# Shaping a nanobody interface against an immunity protein

The target is an Immunity protein 35 domain-containing protein from Streptomycetaceae.

Target sequence: MLTEEDARRLVLAEIDAVRDRVEYDLEIQQVEALPFGWIFYWGAVRDGRRGQRPPLGGNGPFLVDRENERLIGLPTCAPVARQIADYERRLRREAHARNLAAKQAAQQCGTAPPPSATEST

Starting nanobody, numbered sequentially along the chain: EVQLVESGGGVVQPGGSLRLSCAASGFTISDYNMVWYRQAAGIERELIASIKLAGRTNYVDSVKGRFTISRDNSENTMYLQMNSLRAEDTGLYYCAALENGVVESRLYWGQGTLVTVSS

Modelled complex:
């Protein structure tokens, strides 16, 4: 499972890849906690004297899943709340699929890694 | 199948050095952000070093100047050179990988290698 600090560090690493291609500083601007993880909003540090916005499109927030250890860049073309709801539906589908597979397998459970490993079940 | 296998852990005296290796299979490490984590007994694991696609490195303050992350793309292997080791560096060291340039990434973990710093 990721901690919030782990998630922040991973998001900063992704943002840093953009820094080499732009002339302004980048920062995490807001973090929202979710039942399954966090959502990180980021953008350019605004210089009040310039009032400039970054010319870069596609700086959508990062969704980080604590248990599945996923980092997902959300597109800016859809409302964030809808994308979160879509991801929650995905999590429910994955949980249902795991329960069905476990019931059908009857004996499938190795000494696998913690439940955060999704491919092994 | 993606696999990460750490090696190079052991027992070392304070002030000593170790070099950890992380051999990757099932993917090309040059396409990933590669990271080192460590976990001391009874503590949450912490990200201590990273190396990005372009070779830019980052470290937490507690290891800066003592640890060096690197990679050899021809060997598909990442390294952590640890110098001036201290007792507080004792722990289980994991490598991990996060794919660049994709909409969705997941974190892949190795099984860890134990480093013990004691006199």
């Amino acid at each position: 499972m990721l901690t919030e600090e782990d998630a922040r560090r991973l998001v900063l690493a992704e943002i840093d890849a953009v820094r080499d291609r732009v002339e302004y500083d980048l920062e995490i601007q807001q973090v929202e906690a979710l039942p399954f993880g966090w959502i990180f909003y980021w953008g350019a540090v605004r210089d009040g004297r310039r009032g400039q916005r970054p010319p870069l499109g596609g700086n959508g927030p990062f969704l980080v899943d604590r248990e599945n250890e996923r980092l997902i860049g959300l597109p800016t073309c859809a409302p964030v709340a809808r994308q979160i709801a879509d991801y929650e539906r995905r999590l429910r589908r994955e949980a249902h699929a795991r329960n069905l597979a476990a019931k059908q397998a009857a004996q499938q459970c190795g000494t696998a890694p913690p439940p955060s490993a999704t491919e092994s079940t | 199948e993606v696999q990460l296998v750490e090696s190079g852990g052991g027992v070392v005296q304070p002030g000593g050095s170790l070099r950890l290796s992380c051999a990757a299979s099932g993917f090309t490490i040059s396409d990933y952000n590669m990271v080192w984590y460590r976990q001391a007994a009874g503590i949450e694991r912490e990200l201590i070093a990273s190396i990005k696609l372009a070779g830019r490195t980052n470290y937490v303050d507690s290891v800066k100047g003592r640890f060096t992350i690197s990679r050899d793309n021809s060997e598909n292997t990442m390294y952590l050179q640890m110098n001036s080791l201290r007792a507080e560096d004792t722990g289980l060291y994991y490598c991990a990988a996060l794919e660049n340039g994709v909409v969705e990434s997941r974190l892949y973990w190795g099984q860890g290698t134990l480093v013990t710093v004691s006199s």

All structures and binding outcomes here are computed predictions, not laboratory measurements.

## The CDR loops and the target's charged residues

Scoring of p.Arg56Lys with p.Arg106Gly places the first design far below the incumbent, the starting nanobody, in predicted binding. In the incumbent, CDR2 Arg56 forms salt bridges with target Asp16 and Asp20, while CDR3 Arg106 rests against target Arg70. The variant has no reliable modelled position on the target. Lysine keeps the charge, whereas glycine removes a side chain and loosens the backbone, so position 106 is the likelier cause, though the pairing cannot establish that.

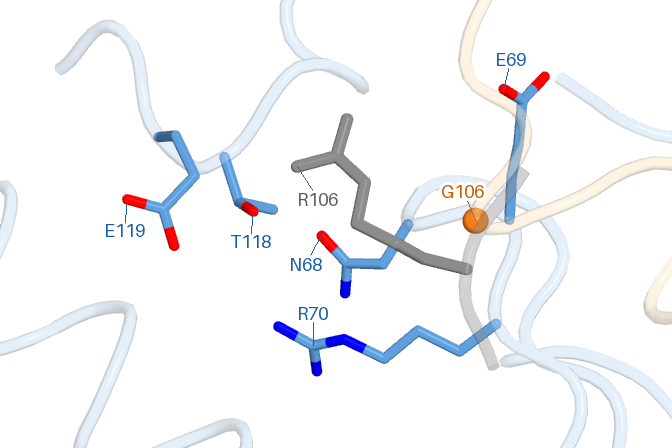
The p.Arg106Gly variant is laid onto the earlier pose near target Asn68, Glu69 and Arg70, with the old side chain gray, the new residue orange and target residues blue. In every panel, a dashed line is a polar contact in that particular model; the text follows the consensus of the predictions, so the two can differ.

Next comes p.Asn100Ala: a better predicted binder, and the new incumbent. This CDR3 residue only grazes target Glu14, whether it is asparagine or alanine, so the contacts do not explain the gain. Alanine may suit the local shape of the loop.

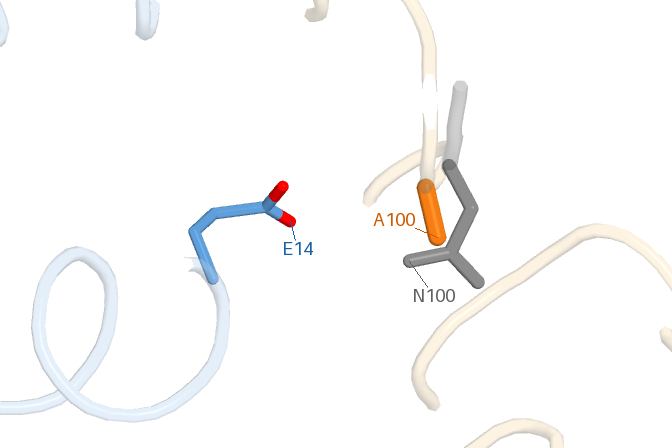
The p.Asn100Ala change is shown beside target Glu14.

Combining p.Asn33Gly and p.Lys52Gly appears to impair modelled binding, and neither is kept. CDR1 Asn33 hydrogen-bonds to target Glu14, but glycine there makes no lasting contact. CDR2 Lys52 lies against target Ala13 and Asp16, which glycine hardly reaches. Two holds on the same helix weaken together, and either could account for the decline.

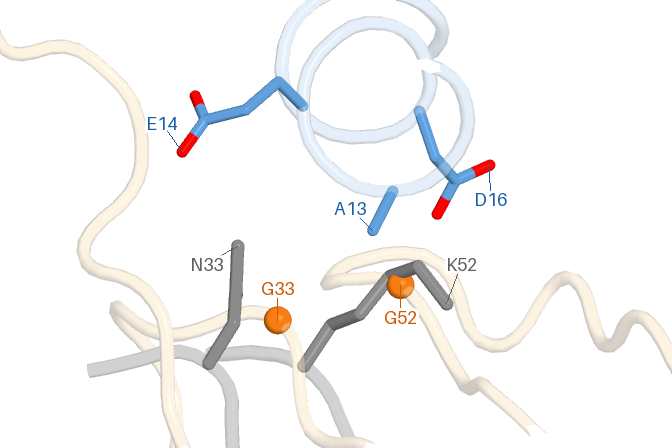
The p.Asn33Gly and p.Lys52Gly changes appear with target Ala13, Glu14 and Asp16.

The prediction for p.Gly101Arg places it about level with the incumbent, which stays. A positive side chain near target Glu14 might be expected to form a salt bridge, yet this CDR3 arginine only brushes it, as glycine does. Framework Arg45 gains a hydrogen bond to the backbone of target Met1, without evident net benefit. Proximity alone does not make opposite charges pair.

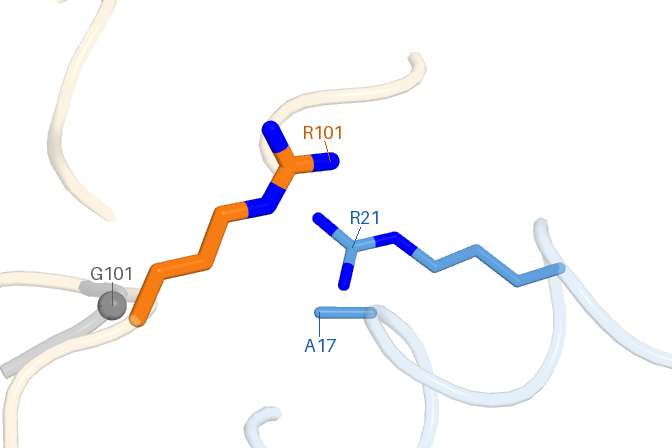
The p.Gly101Arg change is drawn with target Ala17 and Arg21.

Then p.Asn33Asp: a worse predicted binder, and it is set aside. Aspartate resembles asparagine in shape but lacks its hydrogen-bond donor, and the bond to target Glu14 gives way to two negative charges close together, a plausible source of the penalty. Binder Lys52 and Arg106 also lose their packing against target Ala13 and Arg70, respectively. A new salt bridge from framework Arg45 to target Asp6 does not compensate.

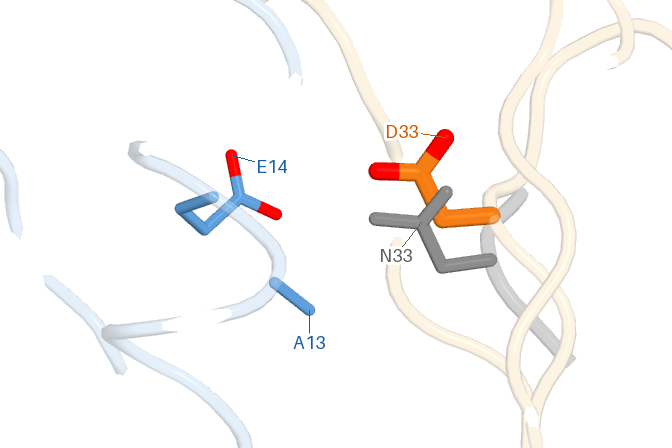
The p.Asn33Asp change is shown near target Ala13 and Glu14.

## The CDR3 strand and the CDR2 side chains

The change p.Ser105Leu appears to impair predicted binding severely and is dropped. Binder Ser105 makes a backbone hydrogen bond with target Leu71, between similar bonds from binder Val103 to target Gly73 and binder Leu107 to target Glu69. CDR3 thus pairs with a target strand. With leucine, no dependable complex emerges, suggesting that a bulky side chain keeps the backbones from meeting.

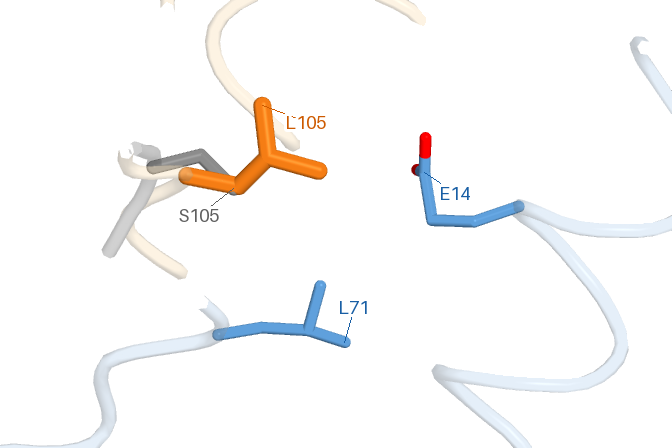
The p.Ser105Leu change appears with target Glu14 and Leu71.

Modelling of p.Arg56Ser puts it roughly even with the incumbent, so arginine remains. Serine gives up the salt bridges to target Asp16 and Asp20 and scarcely reaches the latter, while framework Tyr37 loses its packing against target Asp6. The bridges apparently add little here, perhaps because exposed charges interact almost as well with water as with each other.

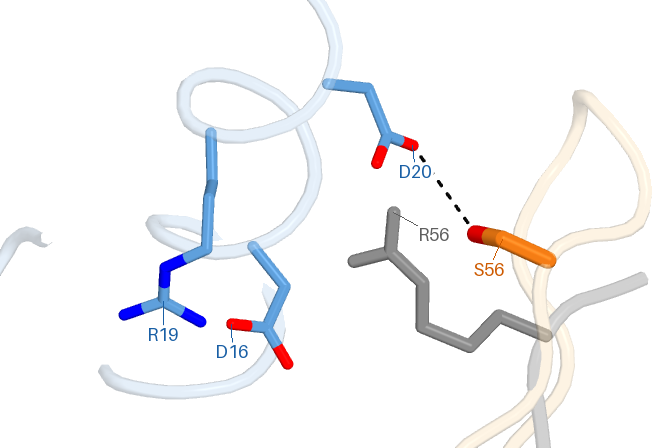
The p.Arg56Ser change is drawn beside target Asp16, Arg19 and Asp20.

Now p.Arg106Ile: a far worse predicted binder, leaving the incumbent in place. Binder Arg106 packs against target Arg70 despite their shared charge, and the isoleucine design cannot be placed with confidence. A long, flexible side chain may fit alongside that target arginine where a short, branched one cannot. This supports the earlier suspicion about glycine at this position.

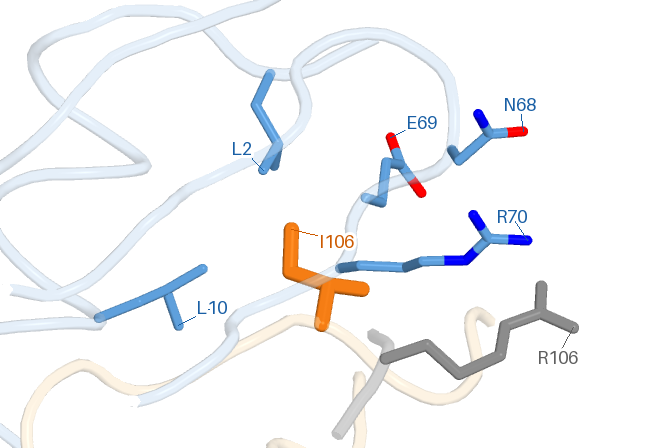
The p.Arg106Ile variant is laid onto the earlier pose near target Asn68, Glu69 and Arg70.

Together, p.Lys52Asn and p.Ser105Asn appear to weaken modelled binding greatly, and the pair is rejected. The incumbent uses Lys52 against target Ala13 and Asp16, and Ser105 against the backbone of target Leu71; the variant yields no trustworthy arrangement. Crowding at binder position 105 would agree with the leucine result, but this design alone cannot separate the two changes.

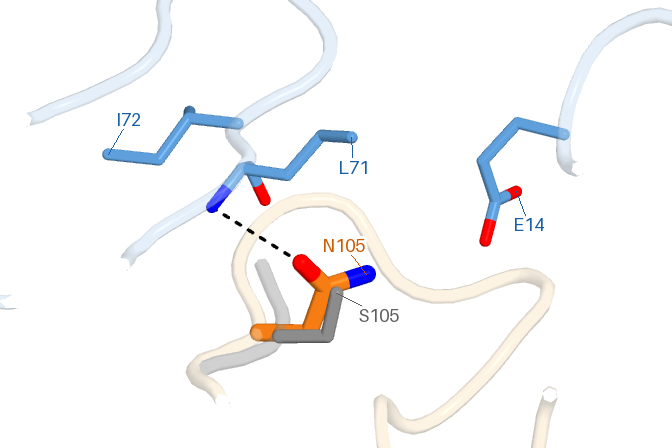
The p.Ser105Asn change is shown with target Glu14, Leu71 and Ile72.

## The hydrophobic patch and the adjoining helix surface

Scoring of p.Leu98Ala places it below the incumbent in predicted binding, so it is not retained. CDR3 Leu98 nestles against target Leu10 and Leu71, a nonpolar patch where helix meets strand. With alanine, the binding geometry becomes uncertain. A single methyl group is probably too small to cover this patch.

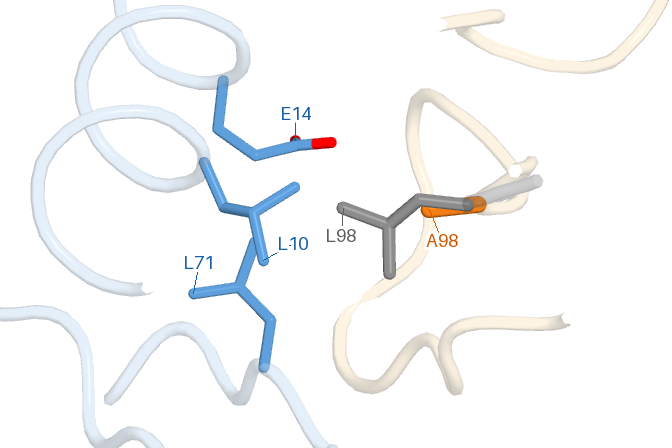
The p.Leu98Ala change appears near target Leu10, Glu14 and Leu71.

Next, p.Leu53Ser with p.Leu98Ile: a better predicted binder, and both changes enter the incumbent. Isoleucine preserves the packing against target Leu10 and Leu71, while CDR2 position 53 has no persistent target contact before or after. Isoleucine may fit the patch more snugly, or serine may favor a useful CDR2 shape. The contacts do not settle which matters.

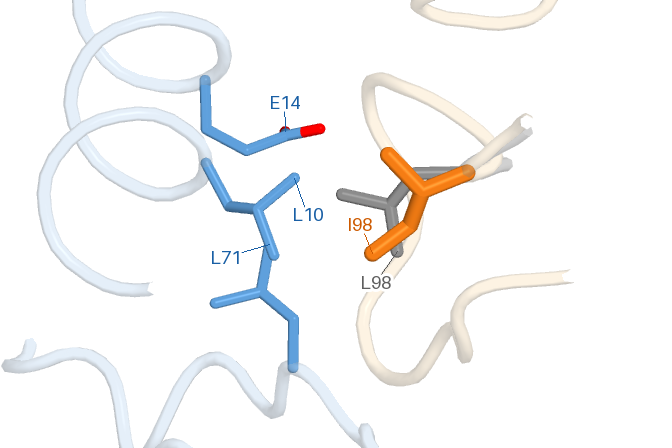
The p.Leu98Ile change is drawn with target Leu10, Glu14 and Leu71.

On its own, p.Lys52Asn appears to improve modelled binding, and it joins the incumbent. In the preceding design, Lys52 touches target Ala13 and forms a salt bridge with target Asp16. Asparagine surrenders that bridge but stays against Ala13 and hydrogen-bonds to its backbone, while binder Ala54 gains contact with target Ala17. The shorter side chain plausibly lets CDR2 settle closer to the helix. This also points toward p.Ser105Asn as the problem in the earlier pair, although the background differs.

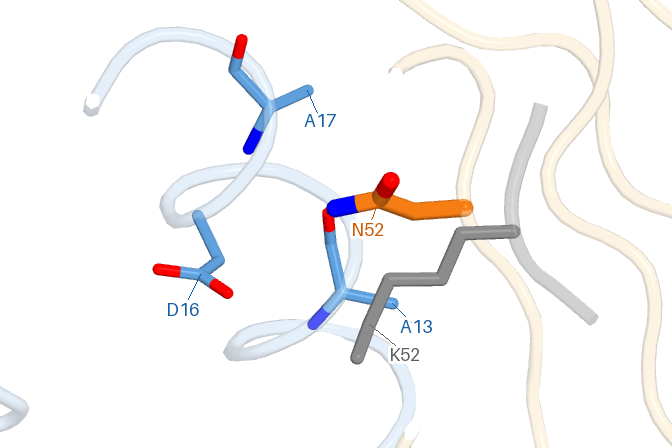
The p.Lys52Asn change is shown beside target Ala13, Asp16 and Ala17.

The prediction for p.Leu107Asn places it far below the incumbent, and leucine stays. CDR3 Leu107 does two jobs, leaning on target Leu10 with its side chain and bonding to the backbone of target Glu69 with its own. The asparagine design finds no convincing placement. Its backbone could in principle make the same bond, so the likely cost is a polar amide facing a hydrophobic surface.

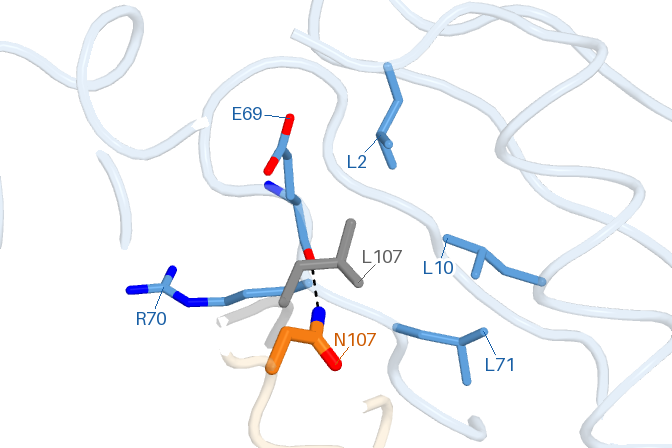
The p.Leu107Asn change appears among target Leu2, Leu10, Glu69 and Leu71.

## Backbone contacts along CDR3

Then p.Ser105Pro: a far worse predicted binder, and it is discarded. Where binder Ser105 pairs with the backbone of target Leu71, the proline design offers no reliable complex to inspect. Proline lacks a backbone amide hydrogen and restricts the chain's shape, and either property could disrupt strand pairing.

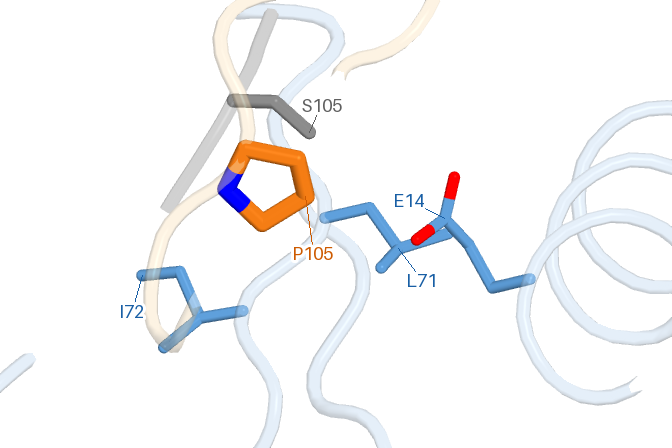
The p.Ser105Pro change is drawn near target Glu14, Leu71 and Ile72.

Pairing p.Arg56Asn with p.Gly101Pro appears to impair predicted binding sharply, so the incumbent stands. Binder Arg56 now lies against target Asp16 and the like-charged Arg19, with a salt bridge to target Asp20. Asparagine instead concentrates on Asp16, packing against it and forming hydrogen bonds, and binder Asn52 gains a bond to it too. Meanwhile, the backbone hydrogen bond from binder Gly101 to target Glu14 disappears with proline. Since serine is tolerated at position 56, proline is the stronger suspect, though it is not tested alone.

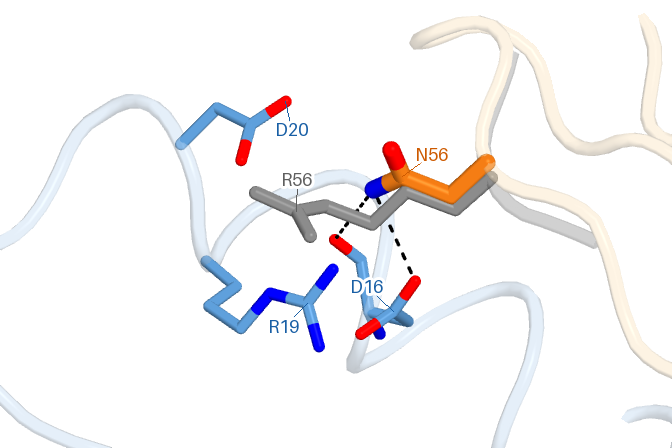
The p.Arg56Asn change is shown with target Asp16, Arg19 and Asp20.

Modelling of p.Glu99Asp with p.Ser105Gly places the design below the incumbent, and neither change is adopted. CDR3 residue 99 only skims target Glu14 in either form, and binder Gly105 keeps the backbone bond to target Leu71, so the contacts leave the decline unexplained. Glycine may make the strand too flexible, or aspartate may alter the loop.

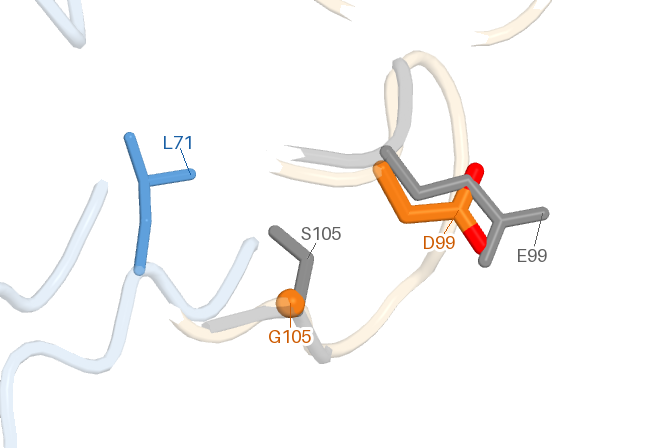
The p.Glu99Asp and p.Ser105Gly changes appear with target Leu71.

## The interface as a whole

The best design carries p.Lys52Asn, p.Leu53Ser, p.Leu98Ile and p.Asn100Ala. It is predicted to bind far better than the starting nanobody, with a confidently modelled interface.

Final sequence: EVQLVESGGGVVQPGGSLRLSCAASGFTISDYNMVWYRQAAGIERELIASINSAGRTNYVDSVKGRFTISRDNSENTMYLQMNSLRAEDTGLYYCAAIEAGVVESRLYWGQGTLVTVSS

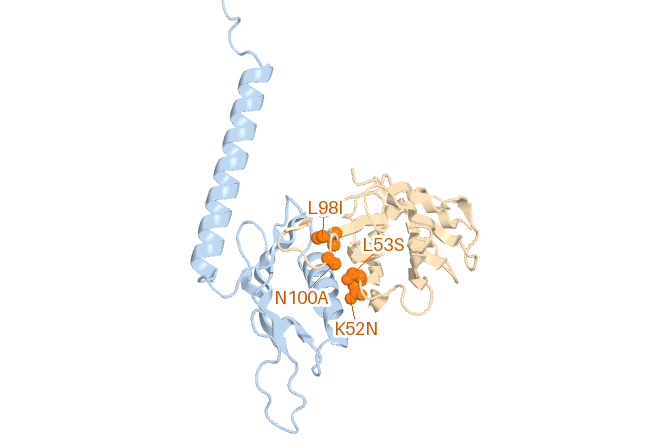
The final complex shows the target in pale blue and the binder in pale orange, with side chains that differ from the start as orange spheres.

The predictions favor a binder whose CDR3 residues 103, 105 and 107 pair backbone to backbone with the target strand from Glu69 to Gly73. Binder position 105 does best with a small serine, position 106 with a long arginine beside target Arg70, and positions 98 and 107 with substantial hydrophobic side chains over target Leu71 and Leu10. Binder Glu104 forms salt bridges with target Arg70 and Arg90, and framework Tyr37, Leu47 and Trp109 add contacts, but their importance is untested.

Along the target helix, the predictions favor neutral hydrogen-bond donors: binder Asn33 for target Glu14, and binder Asn52 for the backbone of target Ala13. Salt bridges to target Asp16 and Asp20 seem less important than they look. The substitutions to avoid in the binder are an acid at 33, bulk or proline at 105, isoleucine at 106, a very small side chain at 98, a polar one at 107 and, more tentatively, proline at 101.